The target was a type II toxin-antitoxin system RelE/ParE family toxin from Vibrio.

Target sequence: MGAEIVYTNTFVNNIDERIHHLSQWNESTDAIIERLDSLIARFEGVVSEHAFSCQLCNELSQLGIYTVRQYTYDDFRILYEVDEDTNTVYALLLLGTKQNIQKALVDYCLLNR

Starting minibinder sequence: RLYSLRARDDGNEGQDRLNREAYEYMRNAYELAARDPRASERKRRELREILERLKELFGGGDEDAAVRWARENPEEFARIFEEFLERLR

All structures, and the effect of every sequence change, were inferred from computed predictions rather than measured.

## Step 1: R17A/F77L

R17A/F77L was predicted to be severely damaging relative to the starting design, which remained the reference. In helix 2 of the binder, Arg17 had formed salt bridges with target Glu81 and Asp83 and lain against Tyr90 and Leu92, whereas binder Phe77 had no consistent contact. The variant could not be docked reliably. Losing the salt bridges was a plausible cause, although the two substitutions were not separated.

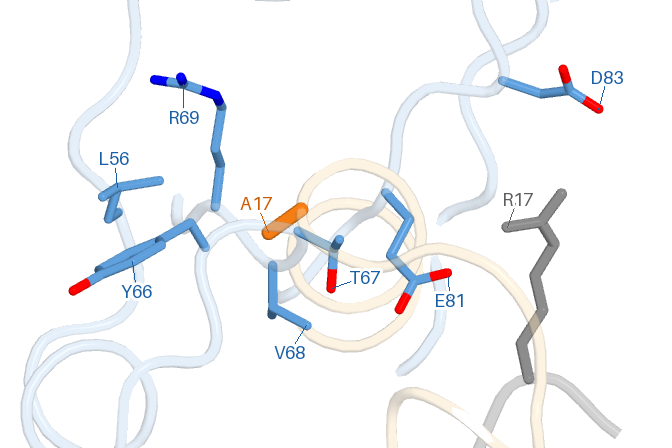
R17A overlaid on the earlier design's pose near target Glu81 and Asp83, with the old side chain gray, the new one orange and target residues blue. Each close-up shows one of several predicted models, with close polar atoms joined by dashes; the description keeps to bonds found in a majority of the models.

## Step 2: R6W/L85F

R6W/L85F scored level with the reference and was not retained. In binder helix 1, Trp6 reached target Val12 and Ile15, where arginine had made no stable contact. In helix 5, Phe85 kept the leucine's contact with target Gln102 and added Val106. Both aromatic rings were accommodated, without net benefit.

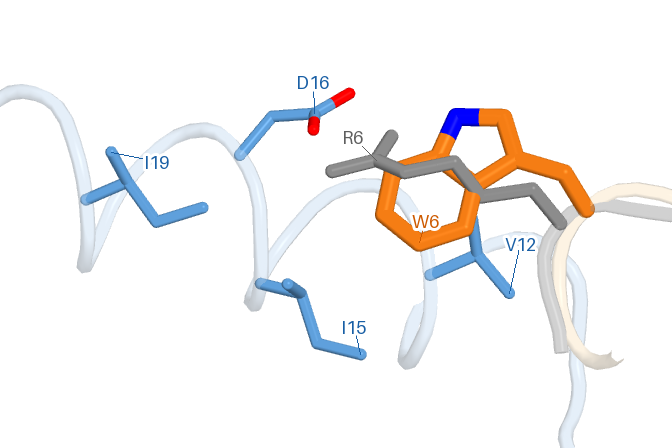
R6W beside target Val12, Ile15, Asp16 and Ile19.

## Step 3: Q15M/F77L

Q15M/F77L scored far below the reference and was discarded. Binder Gln15 had only grazed target Thr10, Cys109 and Asn112, so the old contacts did not explain why the variant's placement became uncertain. F77L had now appeared in two such variants, suggesting that Phe77 might support the binder's fold, but it was never tested alone.

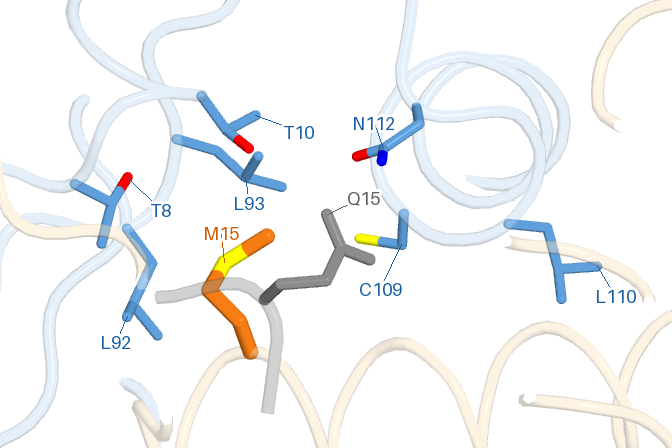
Q15M near target Thr10, Cys109 and Asn112.

## Step 4: R17Q/L18M

R17Q/L18M was expected to reduce affinity greatly and was rejected. No dependable binding arrangement emerged. Glutamine lacked the charge that paired binder Arg17 with target Glu81 and Asp83, and a more flexible methionine replaced the leucine resting on target Thr10 and Leu93. Either could have contributed.

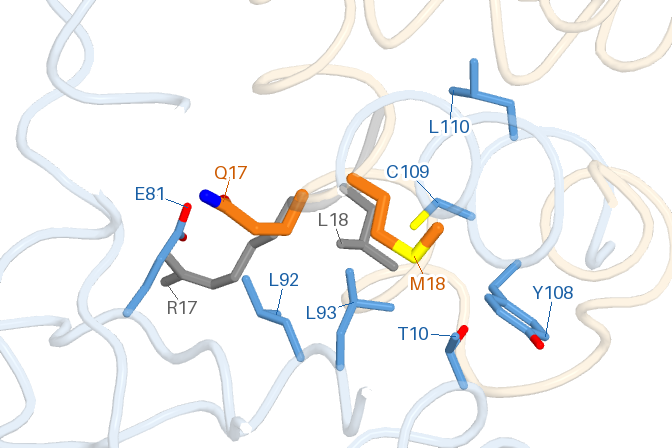
R17Q/L18M overlaid on the earlier design's pose near target Thr10, Glu81, Leu92 and Leu93.

## Step 5: E24R

E24R was predicted to be highly advantageous and became the reference. Like the glutamate before it, Arg24 in binder helix 2 lay against target Ile65, but it also formed a hydrogen bond with Thr67. The longer side chain, and perhaps its positive charge on a helix facing acidic target residues, appeared to suit this site.

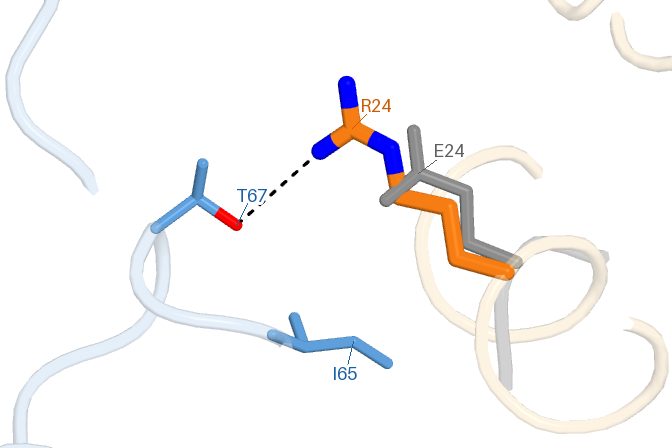
E24R beside target Ile65 and Thr67.

## Step 6: E13D

E13D scored below the reference and was dropped. Binder Glu13 had rested on target Tyr90, which aspartate, one methylene shorter, scarcely reached. Binder Gln15 also lost a hydrogen bond to the backbone of target Cys109, and binder Arg17 stopped packing against target Glu81. With charge conserved, reach was the likely issue.

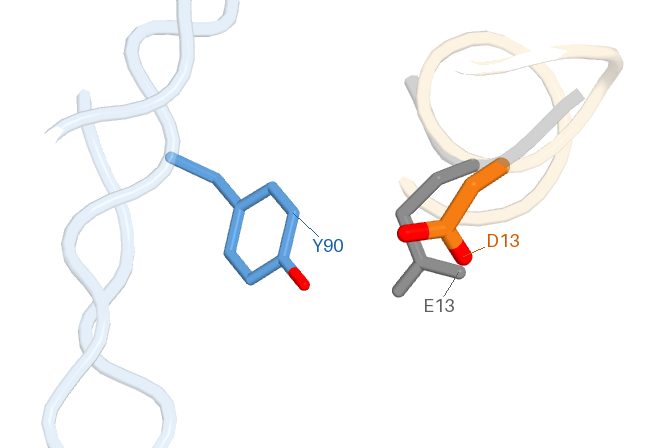
E13D beside target Tyr90.

## Step 7: R24Q/A78R

R24Q/A78R was predicted to be damaging and was not kept. Binder Gln24 maintained contact with target Ile65 but lost the hydrogen bond to Thr67. In binder helix 5, Arg78 added target Val106 to the alanine's contact with Leu110, placing a charged residue on a hydrophobic patch. The decline could not be assigned to either substitution alone.

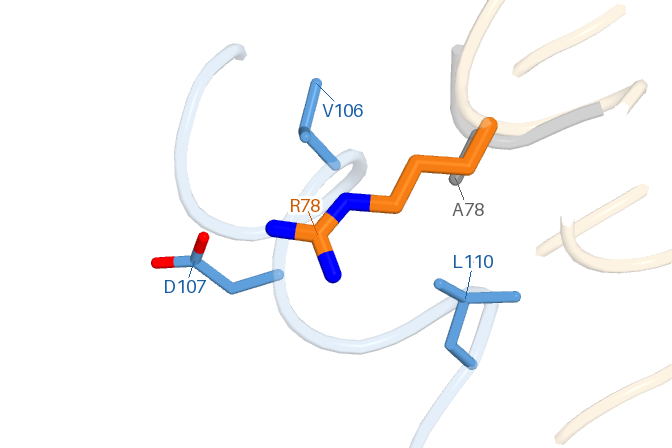
A78R near target Val106, Asp107 and Leu110.

## Step 8: S4R/R24Q

S4R/R24Q was expected to reduce affinity, leaving the reference unchanged. Binder Arg4 formed a salt bridge with target Glu44, where serine had no lasting contact, while binder Gln24 again touched target Ile65 without bonding to Thr67. Two declines sharing R24Q suggested that glutamine was a poor replacement for this arginine.

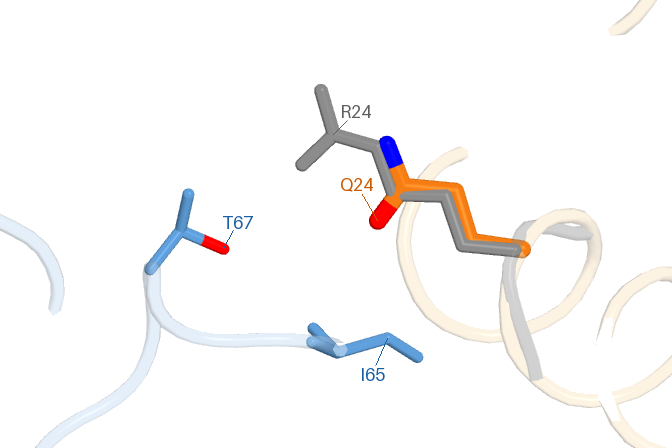
R24Q beside target Ile65 and Thr67.

## Step 9: R1H/E21I

R1H/E21I was expected to enhance affinity and was adopted as the reference. Binder His1, like the arginine, only brushed target Asp37. Binder Glu21 had hydrogen-bonded to target Thr67 and touched Val68, but sat close to the like-charged Glu81. Isoleucine removed that pairing and nestled against target Leu60, Val68 and Leu105.

This better hydrophobic match probably drove the gain, although it was not isolated. Binder Arg24 lost its bond to target Thr67, indicating that this bond was dispensable here.

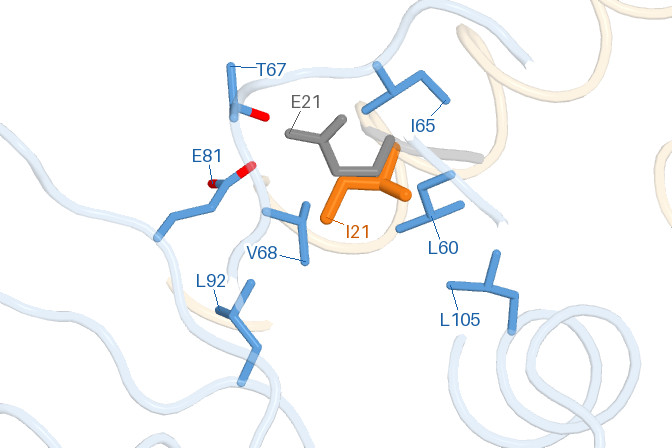
E21I among target Leu60, Thr67, Val68, Glu81 and Leu105.

## Step 10: R17G/P74E

R17G/P74E scored far below the reference and was set aside. Binder Gly17 lost the salt bridges to target Glu81 and Asp83 and the packing against Tyr90 and Leu92, and glycine may also have weakened helix 2. Binder Glu74 only skimmed target Asn112 and Arg113, whereas proline had rested on Arg113. All three variants lacking Arg17 had fared much worse, though each carried a second substitution.

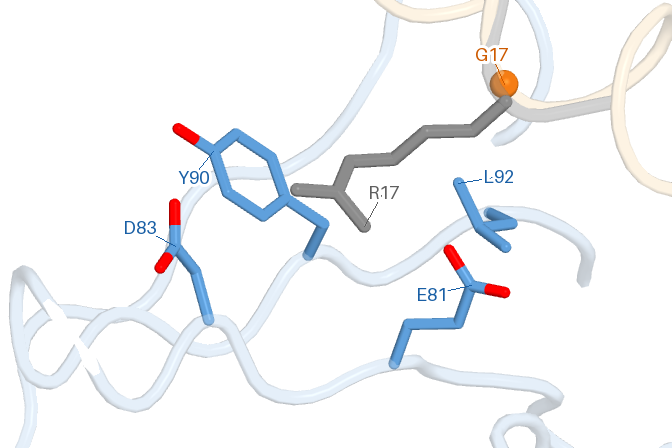
R17G near target Glu81, Asp83, Tyr90 and Leu92.

## Step 11: N19G

N19G was predicted to be tolerated but was not carried forward. Binder Asn19 had made only marginal contact with target Cys109, and glycine made no persistent contact. This helix 2 side chain apparently contributed little.

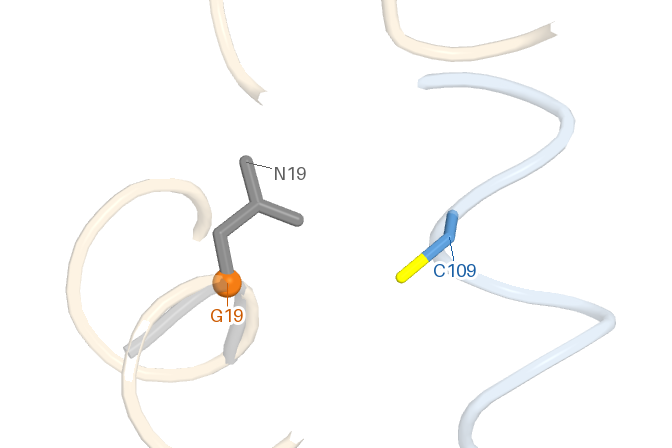
N19G near target Cys109.

## Step 12: S4R

S4R alone scored about the same as the reference, which stood. The salt bridge from binder Arg4 to target Glu44 reappeared, while binder Leu2 and Asn28 lost packing against target Ile33 and Leu63, respectively. This neutral result, though on a later reference, further implicated R24Q in step 8.

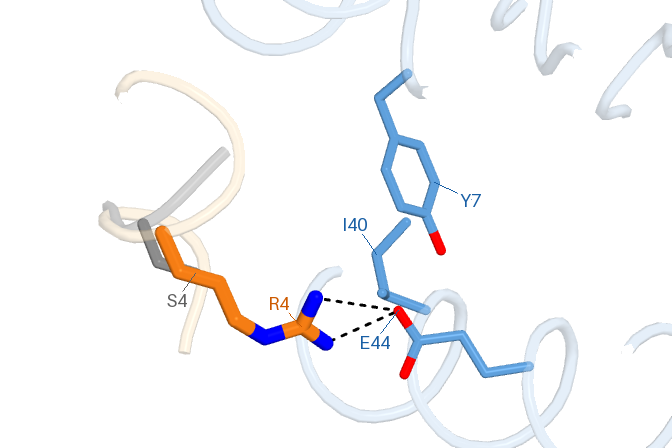
S4R near target Tyr7, Ile40 and Glu44.

## Step 13: R8D

R8D was expected to leave affinity essentially unchanged and was not adopted. In a binder loop, Arg8 had lightly touched target Glu4 through Tyr7 and Asn9, and aspartate grazed only Tyr7. Nearby contacts were lost and others gained elsewhere. Such loose association probably explained why charge reversal mattered so little.

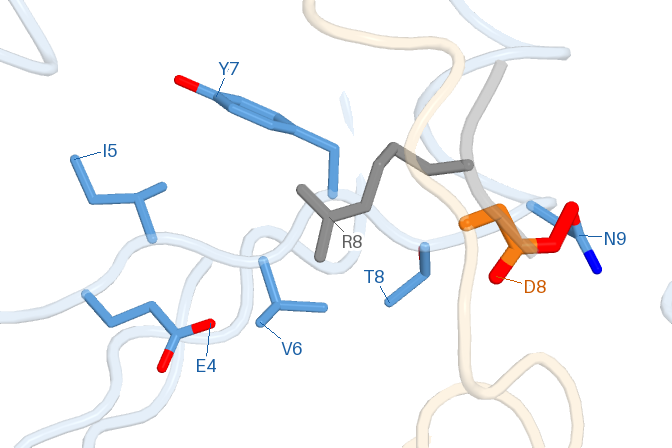
R8D alongside target Glu4 through Asn9.

## Step 14: L5V

L5V was predicted to be tolerated, and the reference kept its leucine. Binder Val5 preserved the contacts with target Tyr7 and Ile40 and added Phe11 and Ile15. The hydrophobic patch accepted either aliphatic residue, and the extra contacts brought no clear gain.

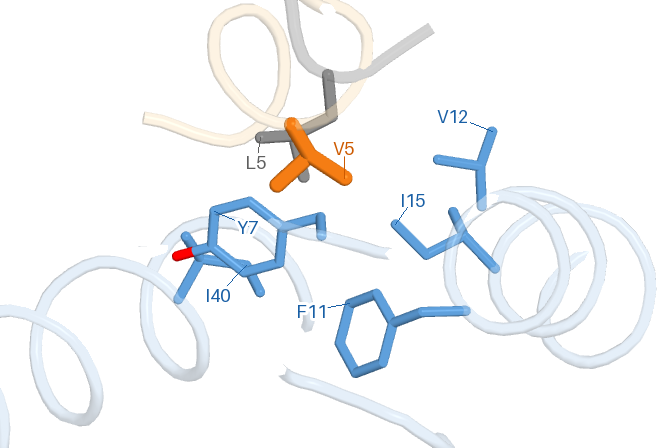
L5V among target Tyr7, Phe11, Ile15 and Ile40.

## Step 15: I21L

I21L scored on a par with the reference and was not retained. Binder Leu21 touched target Leu60, Val68 and Leu105, as isoleucine had, and also Ile65, while binder Asp10 lost its contacts with target Asn9. Hydrophobic character seemed to matter more at position 21 than the branching pattern.

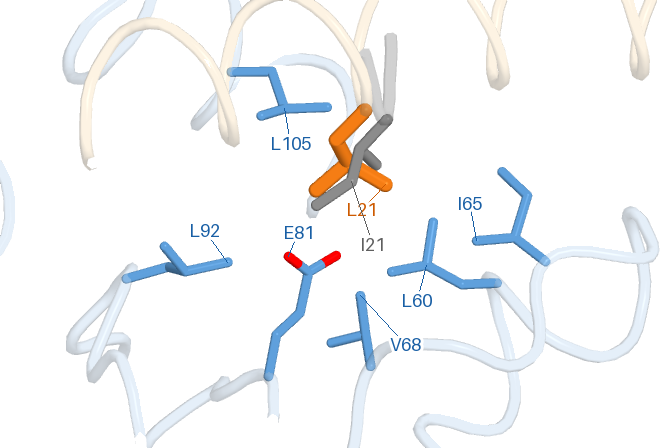
I21L among target Leu60, Ile65, Val68 and Leu105.

## Step 16: Q15D/E82R

Q15D/E82R was predicted to be neutral and was not kept. Binder Asp15 traded the glutamine's hydrogen bond to the target Cys109 backbone for hydrogen bonds and packing with Tyr108. Binder Arg82 only grazed target Val106 and Leu110, whereas glutamate had packed against Val106. Gains and losses may have cancelled. Gln15 was thus replaceable, adding to the suspicion of F77L in step 3.

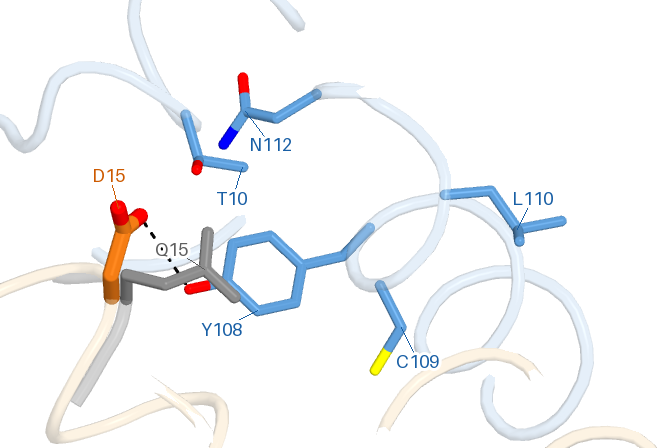
Q15D near target Tyr108 and Cys109.

## Step 17: A33V

A33V was predicted to be advantageous and became the reference. Neither alanine nor valine at this position in binder helix 2 made sustained contact with the target, and the only interface change was that binder Tyr25 no longer touched target Ile65. The contacts did not explain the gain, which may have reflected packing within the binder.

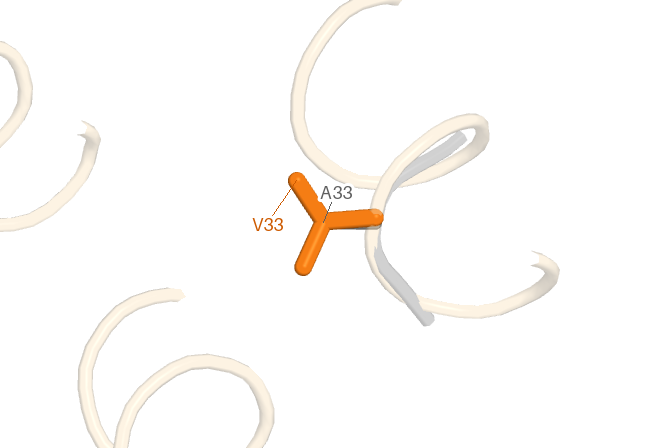
A33V, with no target residue close enough to be drawn.

## Step 18: G14S

G14S was expected to reduce affinity and was rejected. Binder Gly14 had lain just within reach of target Thr8 and Leu92, and serine pressed against Thr8. Binder Arg6 lost its contact with target Val12 and its salt bridge to Asp16, and binder Asp9 lost its hydrogen bond to target Asn9. Even a small side chain may have crowded this close approach.

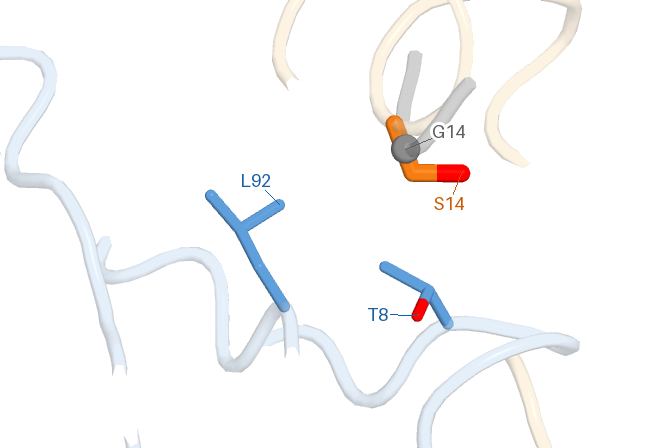
G14S beside target Thr8 and Leu92.

## Final design and interface preferences

The best design, from step 17, carried R1H/E21I/E24R/A33V. It scored far above the starting design, and its interface was predicted with confidence.

Final minibinder sequence: HLYSLRARDDGNEGQDRLNRIAYRYMRNAYELVARDPRASERKRRELREILERLKELFGGGDEDAAVRWARENPEEFARIFEEFLERLR

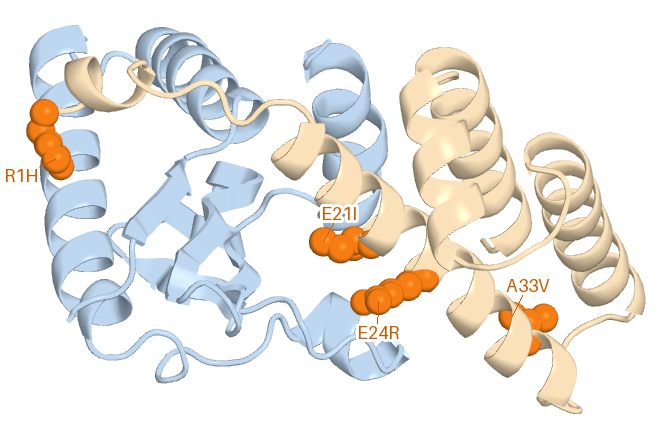
The final complex, with the target pale blue, the binder pale orange and side chains differing from the start shown as orange spheres.

The predictions favored an interface centered on binder helix 2: arginine at position 17 against target Glu81 and Asp83, isoleucine or leucine at 21 against Leu60, Val68 and Leu105, and arginine at 24 beside Ile65. Glutamate at binder position 13 reached target Tyr90, glycine suited 14, and valine was preferred to alanine at 33, away from the interface. Binder Leu18, Tyr25 and Asn28 supplied further contacts, but their individual contributions were not established.

On either side, binder Leu2 and an aliphatic residue at position 5 covered the hydrophobic surface around target Tyr7, Ile15, Leu36 and Ile40, while binder Ala78, Phe81 and Leu85 covered target Gln102, Leu105, Val106 and Leu110. Extra contacts from these flanking helices brought no evident benefit.

The predictions argued against shortening binder Glu13, enlarging Gly14 or placing an acid at 24. Less directly, because the evidence came from paired substitutions, they disfavored removing Arg17, glutamate at 21, glutamine at 24 and leucine in place of Phe77.